The target is an HPt domain-containing protein from Oceanospirillales.

Target sequence: MLNMEMLRDFFGDEGEIREVLAQFVETTDSDIQQLEQAIEERDIGQIAELAHRIKGASQVIGAADLVRAVGELEADARTHDDHCFDELYAALAETYRHVSEEIQSL

Starting nanobody, numbered sequentially along the chain: EVQLVESGGGLVQPGGSLRLSCVGSGRYRYIQDGGWYRQAPGQEPEFLARITVLGGTNYADSVKGRFTISRDLAKSTVYLQMDYLKPEDTAVYYCNAEILFSRGDAWGQGTQVTVSS

Modelled complex:
């Protein structure tokens, strides 16, 4: 799930990579919790903002599956149609769990 | 503590070129999306160009074809190549960036560009 070549290109050394990945997990754990709450409150603006933030961080660490999952949620939040937040959030949360486990096994 | 730092501004004749750089360091070194704005005295800031972490670009109509945004991820740098400069391009140019793990955007302090005979 992680792209180690992209991480080395962007961050340079293994110590910095480990520090950034640890901060990614800490920050994204918090953002995922806030996202769940924003969905319960139907705060569409907050959903879009949190999804954008998670997507940006996922792009930088090269977590392509996570970029796709959160990108779908962000795109859904920005439409005027009926929303599928519960389903999209569940897919995002499962994908994040796998990425987080991979980071912790390093 | 360090921040976004613009450079490359200066005085240039009409028709000339300049290349601006925006370098992030410290906690500002991980630039996600980066961009450029400018502000002339007494005017509101004007968006010029933006580049995503994956290299997608977007330009204001006023500068398409003359300005080119680019980046170097390893150097934590966003560039603005400005060609065919006109007196109307005279302004302070500001770098703006989304920084990894930060809330809100970061701004540089600006670099002056003056296009004059």
């Amino acid at each position: 799930m992680l792209n180690m070549e992209m991480l080395r290109d962007f961050f340079g050394d293994e110590g910095e990579i480990r520090e950034v990945l640890a901060q990614f997990v800490e920050t994204t754990d918090s953002d995922i919790q806030q996202l769940e709450q924003a969905i319960e409150e139907r705060d569409i603006g907050q959903i879009a903002e949190l999804a954008h933030r998670i997507k940006g961080a996922s792009q930088v660490i090269g977590a392509a599956d996570l970029v796709r999952a959160v990108g779908e949620l962000e795109a859904d939040a920005r439409t005027h149609d009926d929303h599928c937040f519960d389903e999209l959030y569940a897919a995002l949360a499962e994908t994040y769990r796998h990425v987080s486990e991979e980071i912790q096994s390093l | 503590e360090v921040q976004l730092v613009e450079s490359g501004g200066g005085l240039v004749q009409p028709g000339g070129s300049l290349r601006l750089s925006c370098v992030g360091s410290g906690r500002y070194r991980y630039i996600q999306d980066g961009g450029w704005y400018r502000q002339a005295p007494g005017q509101e800031p004007e968006f010029l160009a933006r580049i995503t972490v994956l290299g997608g670009t977007n330009y204001a109509d006023s500068v398409k074809g003359r300005f080119t945004i680019s980046r170097d991820l390893a150097k934590s740098t966003v560039y603005l190549q400005m060609d065919y400069l006109k007196p109307e391009d005279t302004a302070v140019y500001y770098c703006n960036a989304e920084i990894l793990f930060s809330r809100g955007d970061a701004w540089g302090q600006g670099t002056q560009v003056t296009v004059s005979s």

All structures and binding outcomes here are model predictions, not measurements.

The first trial is Phe101Ala in the binder's CDR3, where the ring rests against the target's Val20, Gln23, Phe24 and Thr27. The swap is expected to help and becomes the reference, the best design so far. Ala101 keeps only Gln23, but the pose shifts, and the binder's Gln32 now reaches target Ala57 and the backbone of Arg53. Removing bulk may let the loops settle more comfortably.

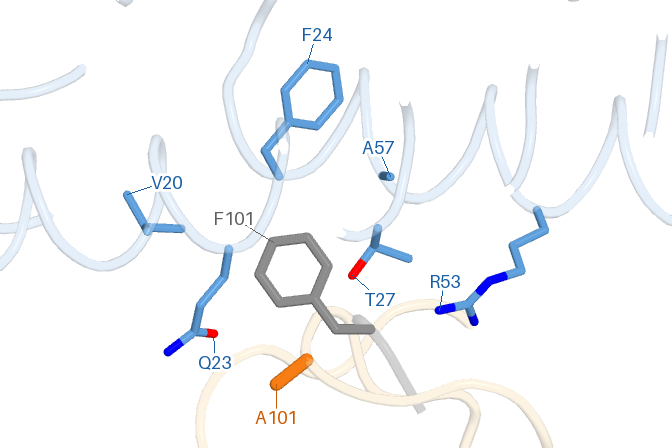
Phe101Ala near target Val20, Gln23, Phe24 and Thr27, with the old side chain gray, the new one orange and target residues blue. Throughout, dashed lines are the polar contacts of just the one model drawn; some don't hold up in repeat predictions, and the text doesn't count them.

Next come Leu54Ala in CDR2 and Arg103Pro in CDR3. The leucine touches target Gln59, and the arginine hydrogen bonds to target Ser30. Computed to be favorable, the pair enters the reference. Ala54 only grazes Gln59, and Pro103 only grazes Arg53. Removing a positive charge near Arg53 or stiffening the loop could explain the gain, though neither swap is tested alone.

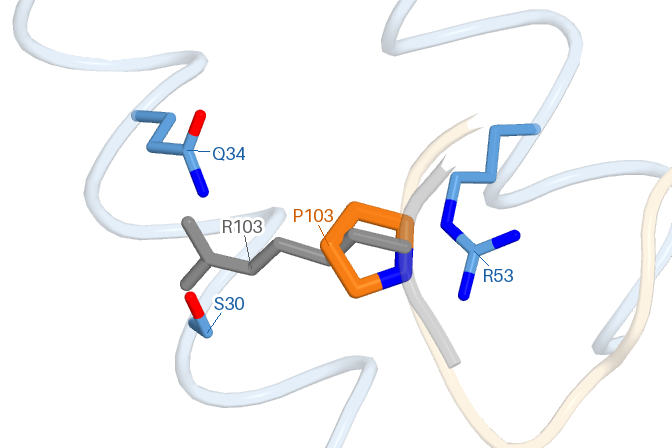
Arg103Pro beside target Ser30, Gln34 and Arg53.

Ile99Pro and Ser102Met change two CDR3 residues whose backbones hydrogen bond to target Arg53. Together they are expected to hurt badly, so the reference stays. Pro99 finds no lasting contact, Met102 just brushes Thr27, and the binder's Gln32 also loses its bond to Arg53. Proline's restricted backbone may distort the loop here.

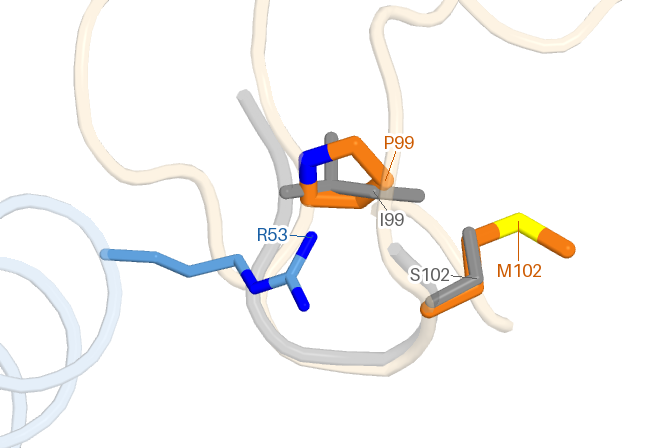
Ile99Pro and Ser102Met with target Arg53.

Ser102Leu revisits the serine and its backbone bond to target Arg53. The computed effect is neutral, and the swap is not kept. Leu102 lightly touches Thr27 and Arg53, while the binder's Leu100 gains Val60. The serine's bond seems dispensable, which casts suspicion on the proline in the previous trial.

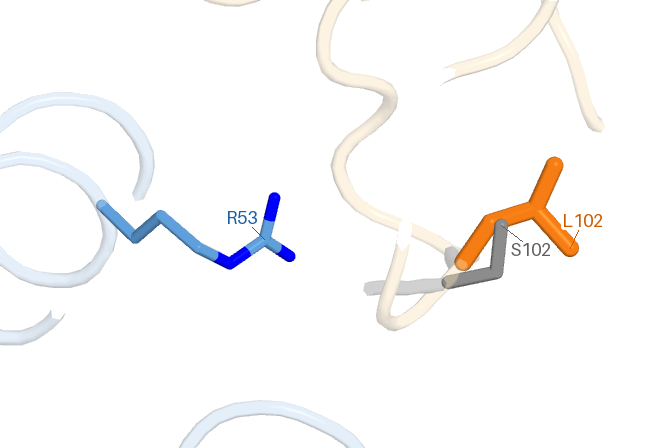
Ser102Leu next to target Arg53.

Asp33Asn in CDR1 is paired with Pro103Ile. The aspartate lies against target His52 and hydrogen bonds to it, while the proline skims Arg53. The result is computed to be strongly unfavorable and is set aside. The model cannot place this binder reliably. His52 may prefer a carboxylate partner to a neutral amide.

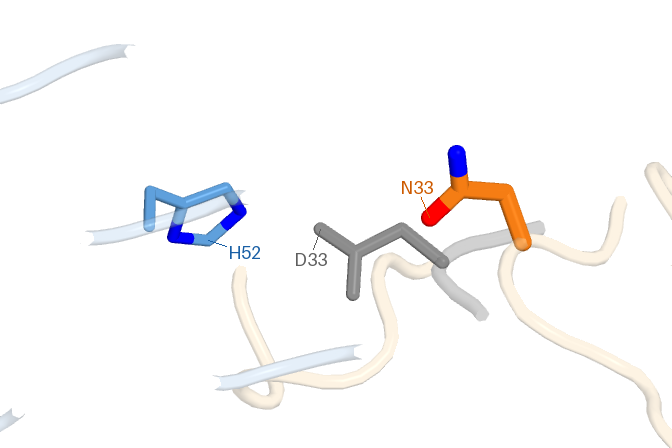
Asp33Asn beside target His52.

The following trial combines Arg29Phe and Leu100Glu. In CDR1, Arg29 forms salt bridges with target Glu16 and Glu19; in CDR3, Leu100 nestles against Gln23, Phe24 and Ala57, its backbone bonded to Thr27. These swaps are expected to hurt severely and are dropped. No dependable pose emerges. Losing the salt bridges and pushing a charge into a largely nonpolar patch could each be responsible.

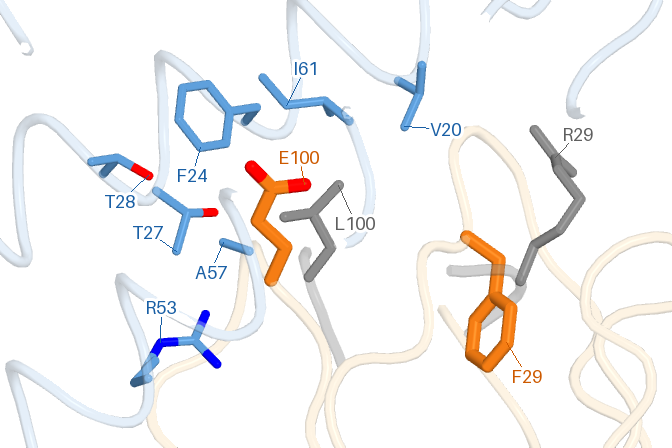
Leu100Glu and Arg29Phe, laid onto the reference pose, with target Val20, Phe24, Thr27 and Ala57.

Gln32Glu comes with Ser102Gln. The CDR1 glutamine covers target Gly56 and Ala57 and bonds to the backbone of Arg53, while the serine has its own bond to Arg53. This combination is computed to be highly unfavorable, leaving the reference unchanged. Its placement is uncertain. Glutamate may be costly to bury over such small, uncharged residues.

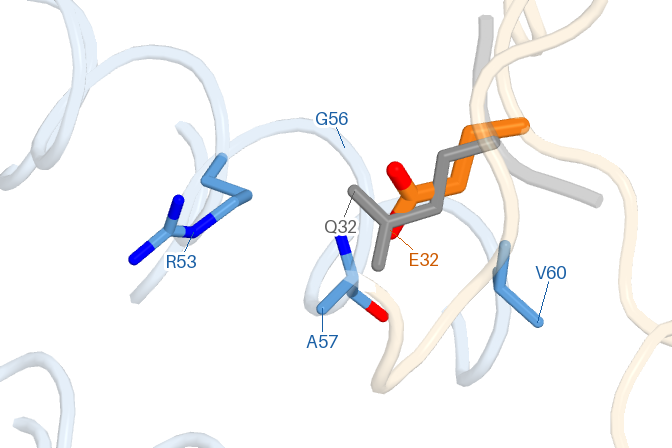
Gln32Glu near target Arg53, Gly56, Ala57 and Val60.

Tyr30Asn and Ile31Val alter neighbors in CDR1. The tyrosine contacts target Phe11, Glu16 and Val20 and hydrogen bonds to Glu16; the isoleucine grazes Val60. The pair is expected to hurt greatly and is discarded. The binder no longer settles into a trustworthy pose. Polar asparagine may suit this greasy surface poorly, although the valine could contribute.

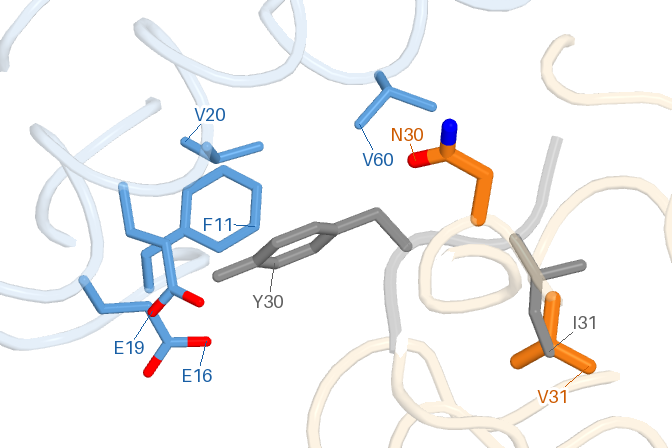
Tyr30Asn and Ile31Val, laid onto the reference pose, with target Phe11, Glu16, Val20 and Val60.

Ile99Glu changes only the isoleucine whose backbone bonds to target Arg53. It is computed to be very unfavorable and is not kept. The model finds no convincing arrangement. Since the original contact runs through the backbone, the isoleucine side chain may serve to hold CDR3 in shape.

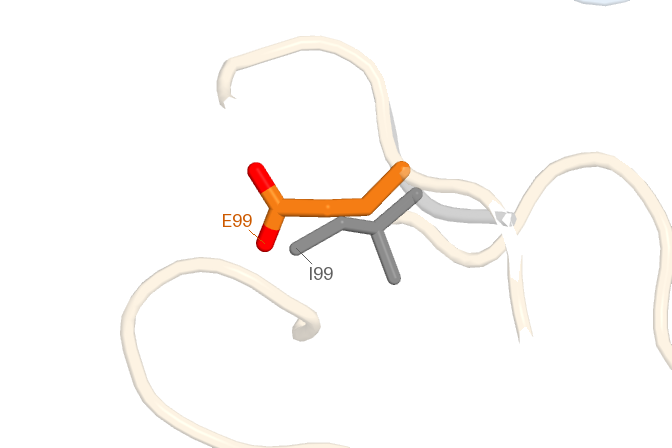
Ile99Glu, with no target residue close enough to be drawn.

Arg29Glu reverses the charge that pairs with target Glu16 and Glu19. Expected to hurt heavily, it leaves the reference in place. No reliable pose remains, probably because attraction to the glutamates turns into repulsion. The earlier Arg29Phe variant also fits a need for positive charge here.

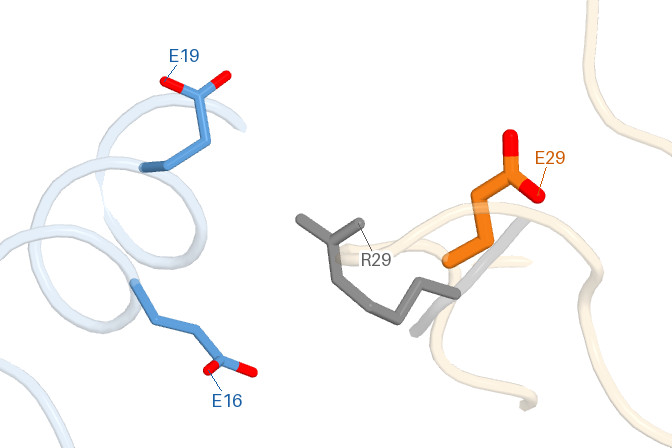
Arg29Glu with target Glu16 and Glu19.

Asp33Thr and Ser102Gln replace the binder's hydrogen bonding partners for target His52 and Arg53, respectively. The computed outcome is sharply unfavorable, and neither is retained. Again the binder cannot be placed with confidence. Both variants lacking Asp33 fare poorly, but so do both carrying Gln102, so the cause stays open.

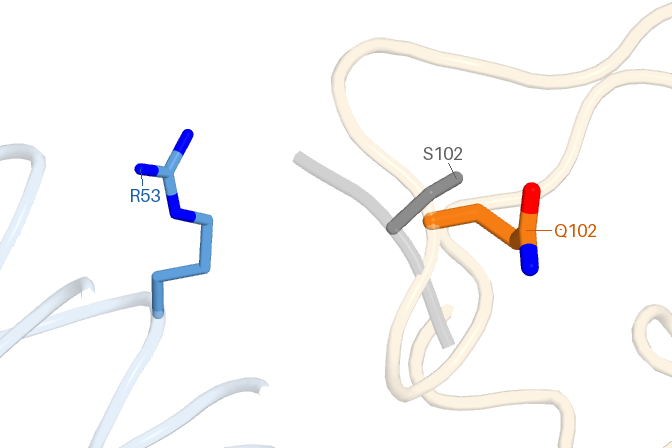
Ser102Gln beside target Arg53.

Tyr30Val and Gln32Leu return to CDR1. The tyrosine touches target Phe11, Glu16 and Val20, and the glutamine touches Gly56, Ala57 and the Arg53 backbone. The pair is expected to help and becomes the reference. Val30 now meets Val60, Leu32 lies against Arg53, Ala57 and Val60, and the backbone of binder Arg27 bonds to Gln23. Nonpolar contact around Val60 apparently outweighs the lost hydrogen bonds, though the credit cannot be divided.

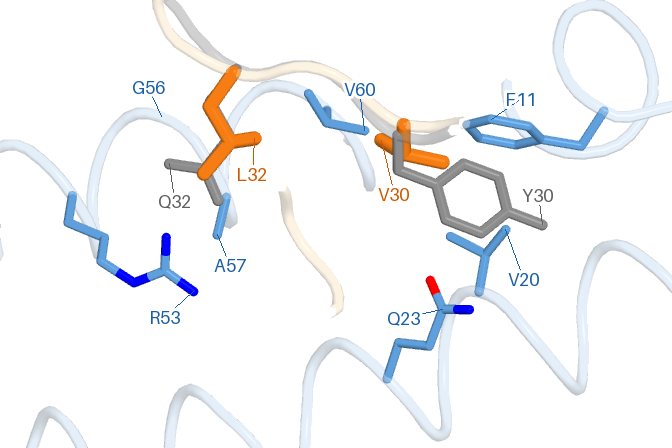
Tyr30Val and Gln32Leu among target Phe11, Val20, Arg53, Ala57 and Val60.

Leu32Glu is tried with Val53Tyr. The leucine sits on target Arg53, Ala57 and Val60, and the CDR2 valine on Gly56, Gln59 and Val60. They are computed to be deeply unfavorable and are dropped. The pose becomes uncertain. As before, glutamate at position 32 may resist burial, and tyrosine may be too large to lie so close to the helix.

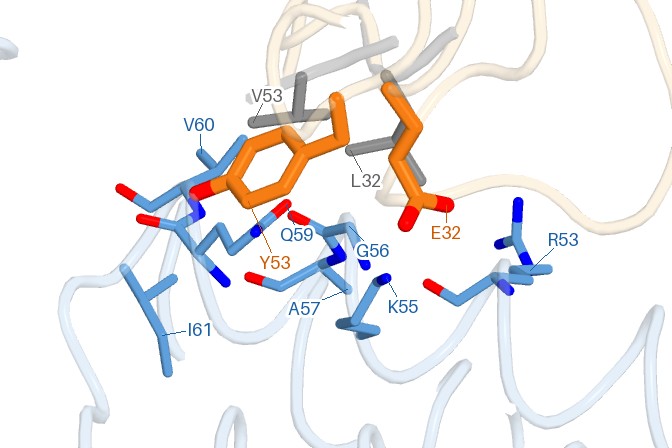
Leu32Glu and Val53Tyr, laid onto the reference pose, with target Arg53, Gly56, Ala57, Gln59 and Val60.

In the next trial, Arg27Asp accompanies Leu100Phe. The arginine's backbone bonds to target Gln23; the leucine contacts Gln23, Phe24 and Ala57, with backbone bonds to Thr27 and Arg53. The swaps are expected to hurt considerably, and the reference holds. No credible pose is found. The ring may overfill the leucine's site, or the aspartate may be repelled by the target's nearby glutamates.

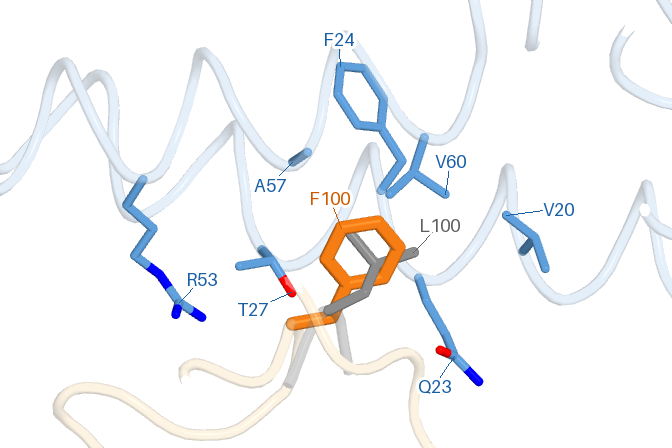
Leu100Phe near target Gln23, Phe24, Thr27, Arg53 and Ala57.

Pro103Ile now appears alone, replacing a proline that skims target Arg53. It is expected to make little difference and is not adopted. Ile103 brushes Thr27, Ser30, Gln34 and Arg53. The binder's Ser102 regains its bond to Arg53, while its Arg27 loses Gln23 and its Ala74 loses Phe10. This tolerance points toward Asp33Asn as the earlier problem, although the reference has since changed.

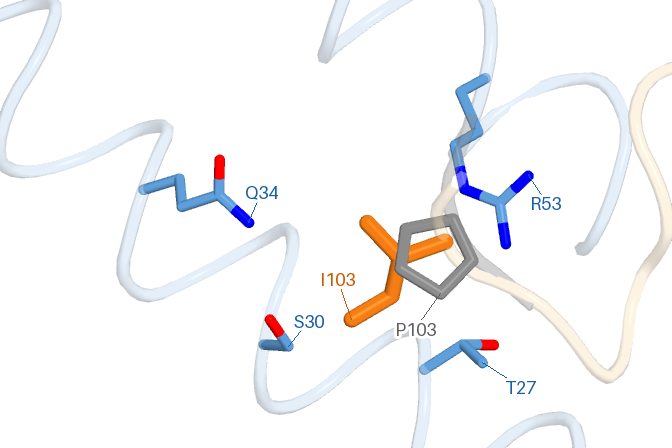
Pro103Ile with target Thr27, Ser30, Gln34 and Arg53.

Val53Ser joins Ala101Gln. The valine covers target Gly56, Gln59 and Val60, and the alanine touches Gln23. The pair is computed to be markedly unfavorable and is not carried forward. Ser53 bonds to Gln59, Gln101 bonds to Gln23, and binder Glu98 gains a salt bridge with Arg53. However, Ser53 leaves Val60, Leu32 slips off Arg53, and Leu100 loses its bond to Thr27. The new polar links seem not to repay a looser fit.

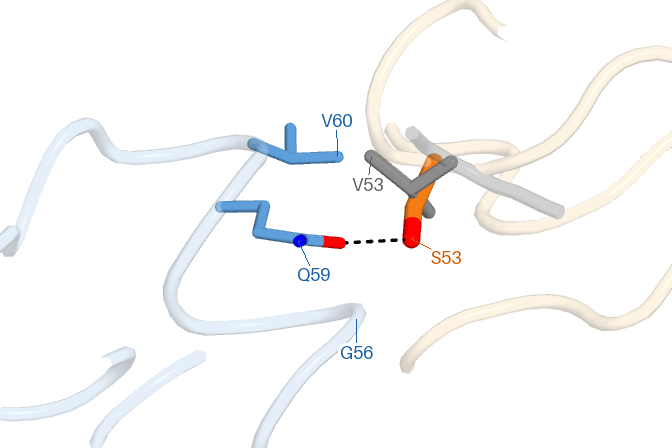
Val53Ser beside target Gly56, Gln59 and Val60.

Ala101Phe restores the original ring in place of the alanine touching target Gln23. It is expected to hurt a great deal, so alanine stays. Phe101 recovers Val20, Phe24 and Thr27, but the pose shifts. Despite new CDR1 contacts with Glu19, Val20 and Gly56, the binder's Leu32 leaves Arg53 and Ala57, and its Arg27 loses Gln23. As the first trial suggests, bulk here probably keeps the other residues from seating well.

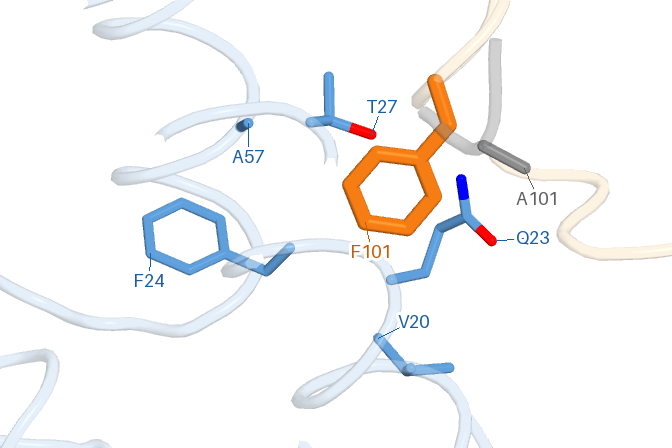
Ala101Phe near target Val20, Gln23, Phe24 and Thr27.

The best design overall carries Tyr30Val, Gln32Leu, Leu54Ala, Phe101Ala and Arg103Pro. It is computed to be far more favorable than the start, with moderate confidence in its predicted interface.

Final sequence: EVQLVESGGGLVQPGGSLRLSCVGSGRYRVILDGGWYRQAPGQEPEFLARITVAGGTNYADSVKGRFTISRDLAKSTVYLQMDYLKPEDTAVYYCNAEILASPGDAWGQGTQVTVSS

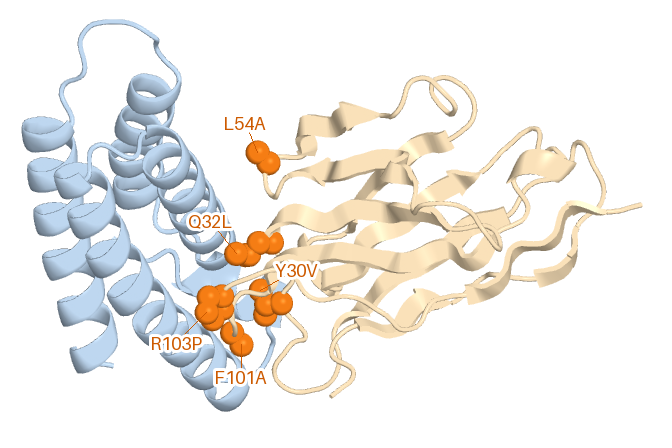
The final complex, with the target pale blue, the binder pale orange and the changed side chains as orange spheres.

Against this target, the predictions favor an aliphatic core: binder Val30, Leu32 and Val53 around target Val60, and Leu100 against Phe24 and Ala57. Position 101 does best small, and framework Leu73 and Ala74 add contact with target Phe10. Around that core, they favor a positive residue at binder position 29 facing Glu16, probably aspartate at 33 for His52, and Ile99 in a CDR3 whose backbone bonds to Thr27 and Arg53. Positions 102 and 103 tolerate some change.

The clearest things to avoid are glutamate at 29 or 99 and phenylalanine at 101. On the weaker evidence of paired swaps, the predictions also disfavor charge at 32 or 100, large rings at 53 or 100, proline at 99, and trading snug nonpolar contact for extra hydrogen bonds.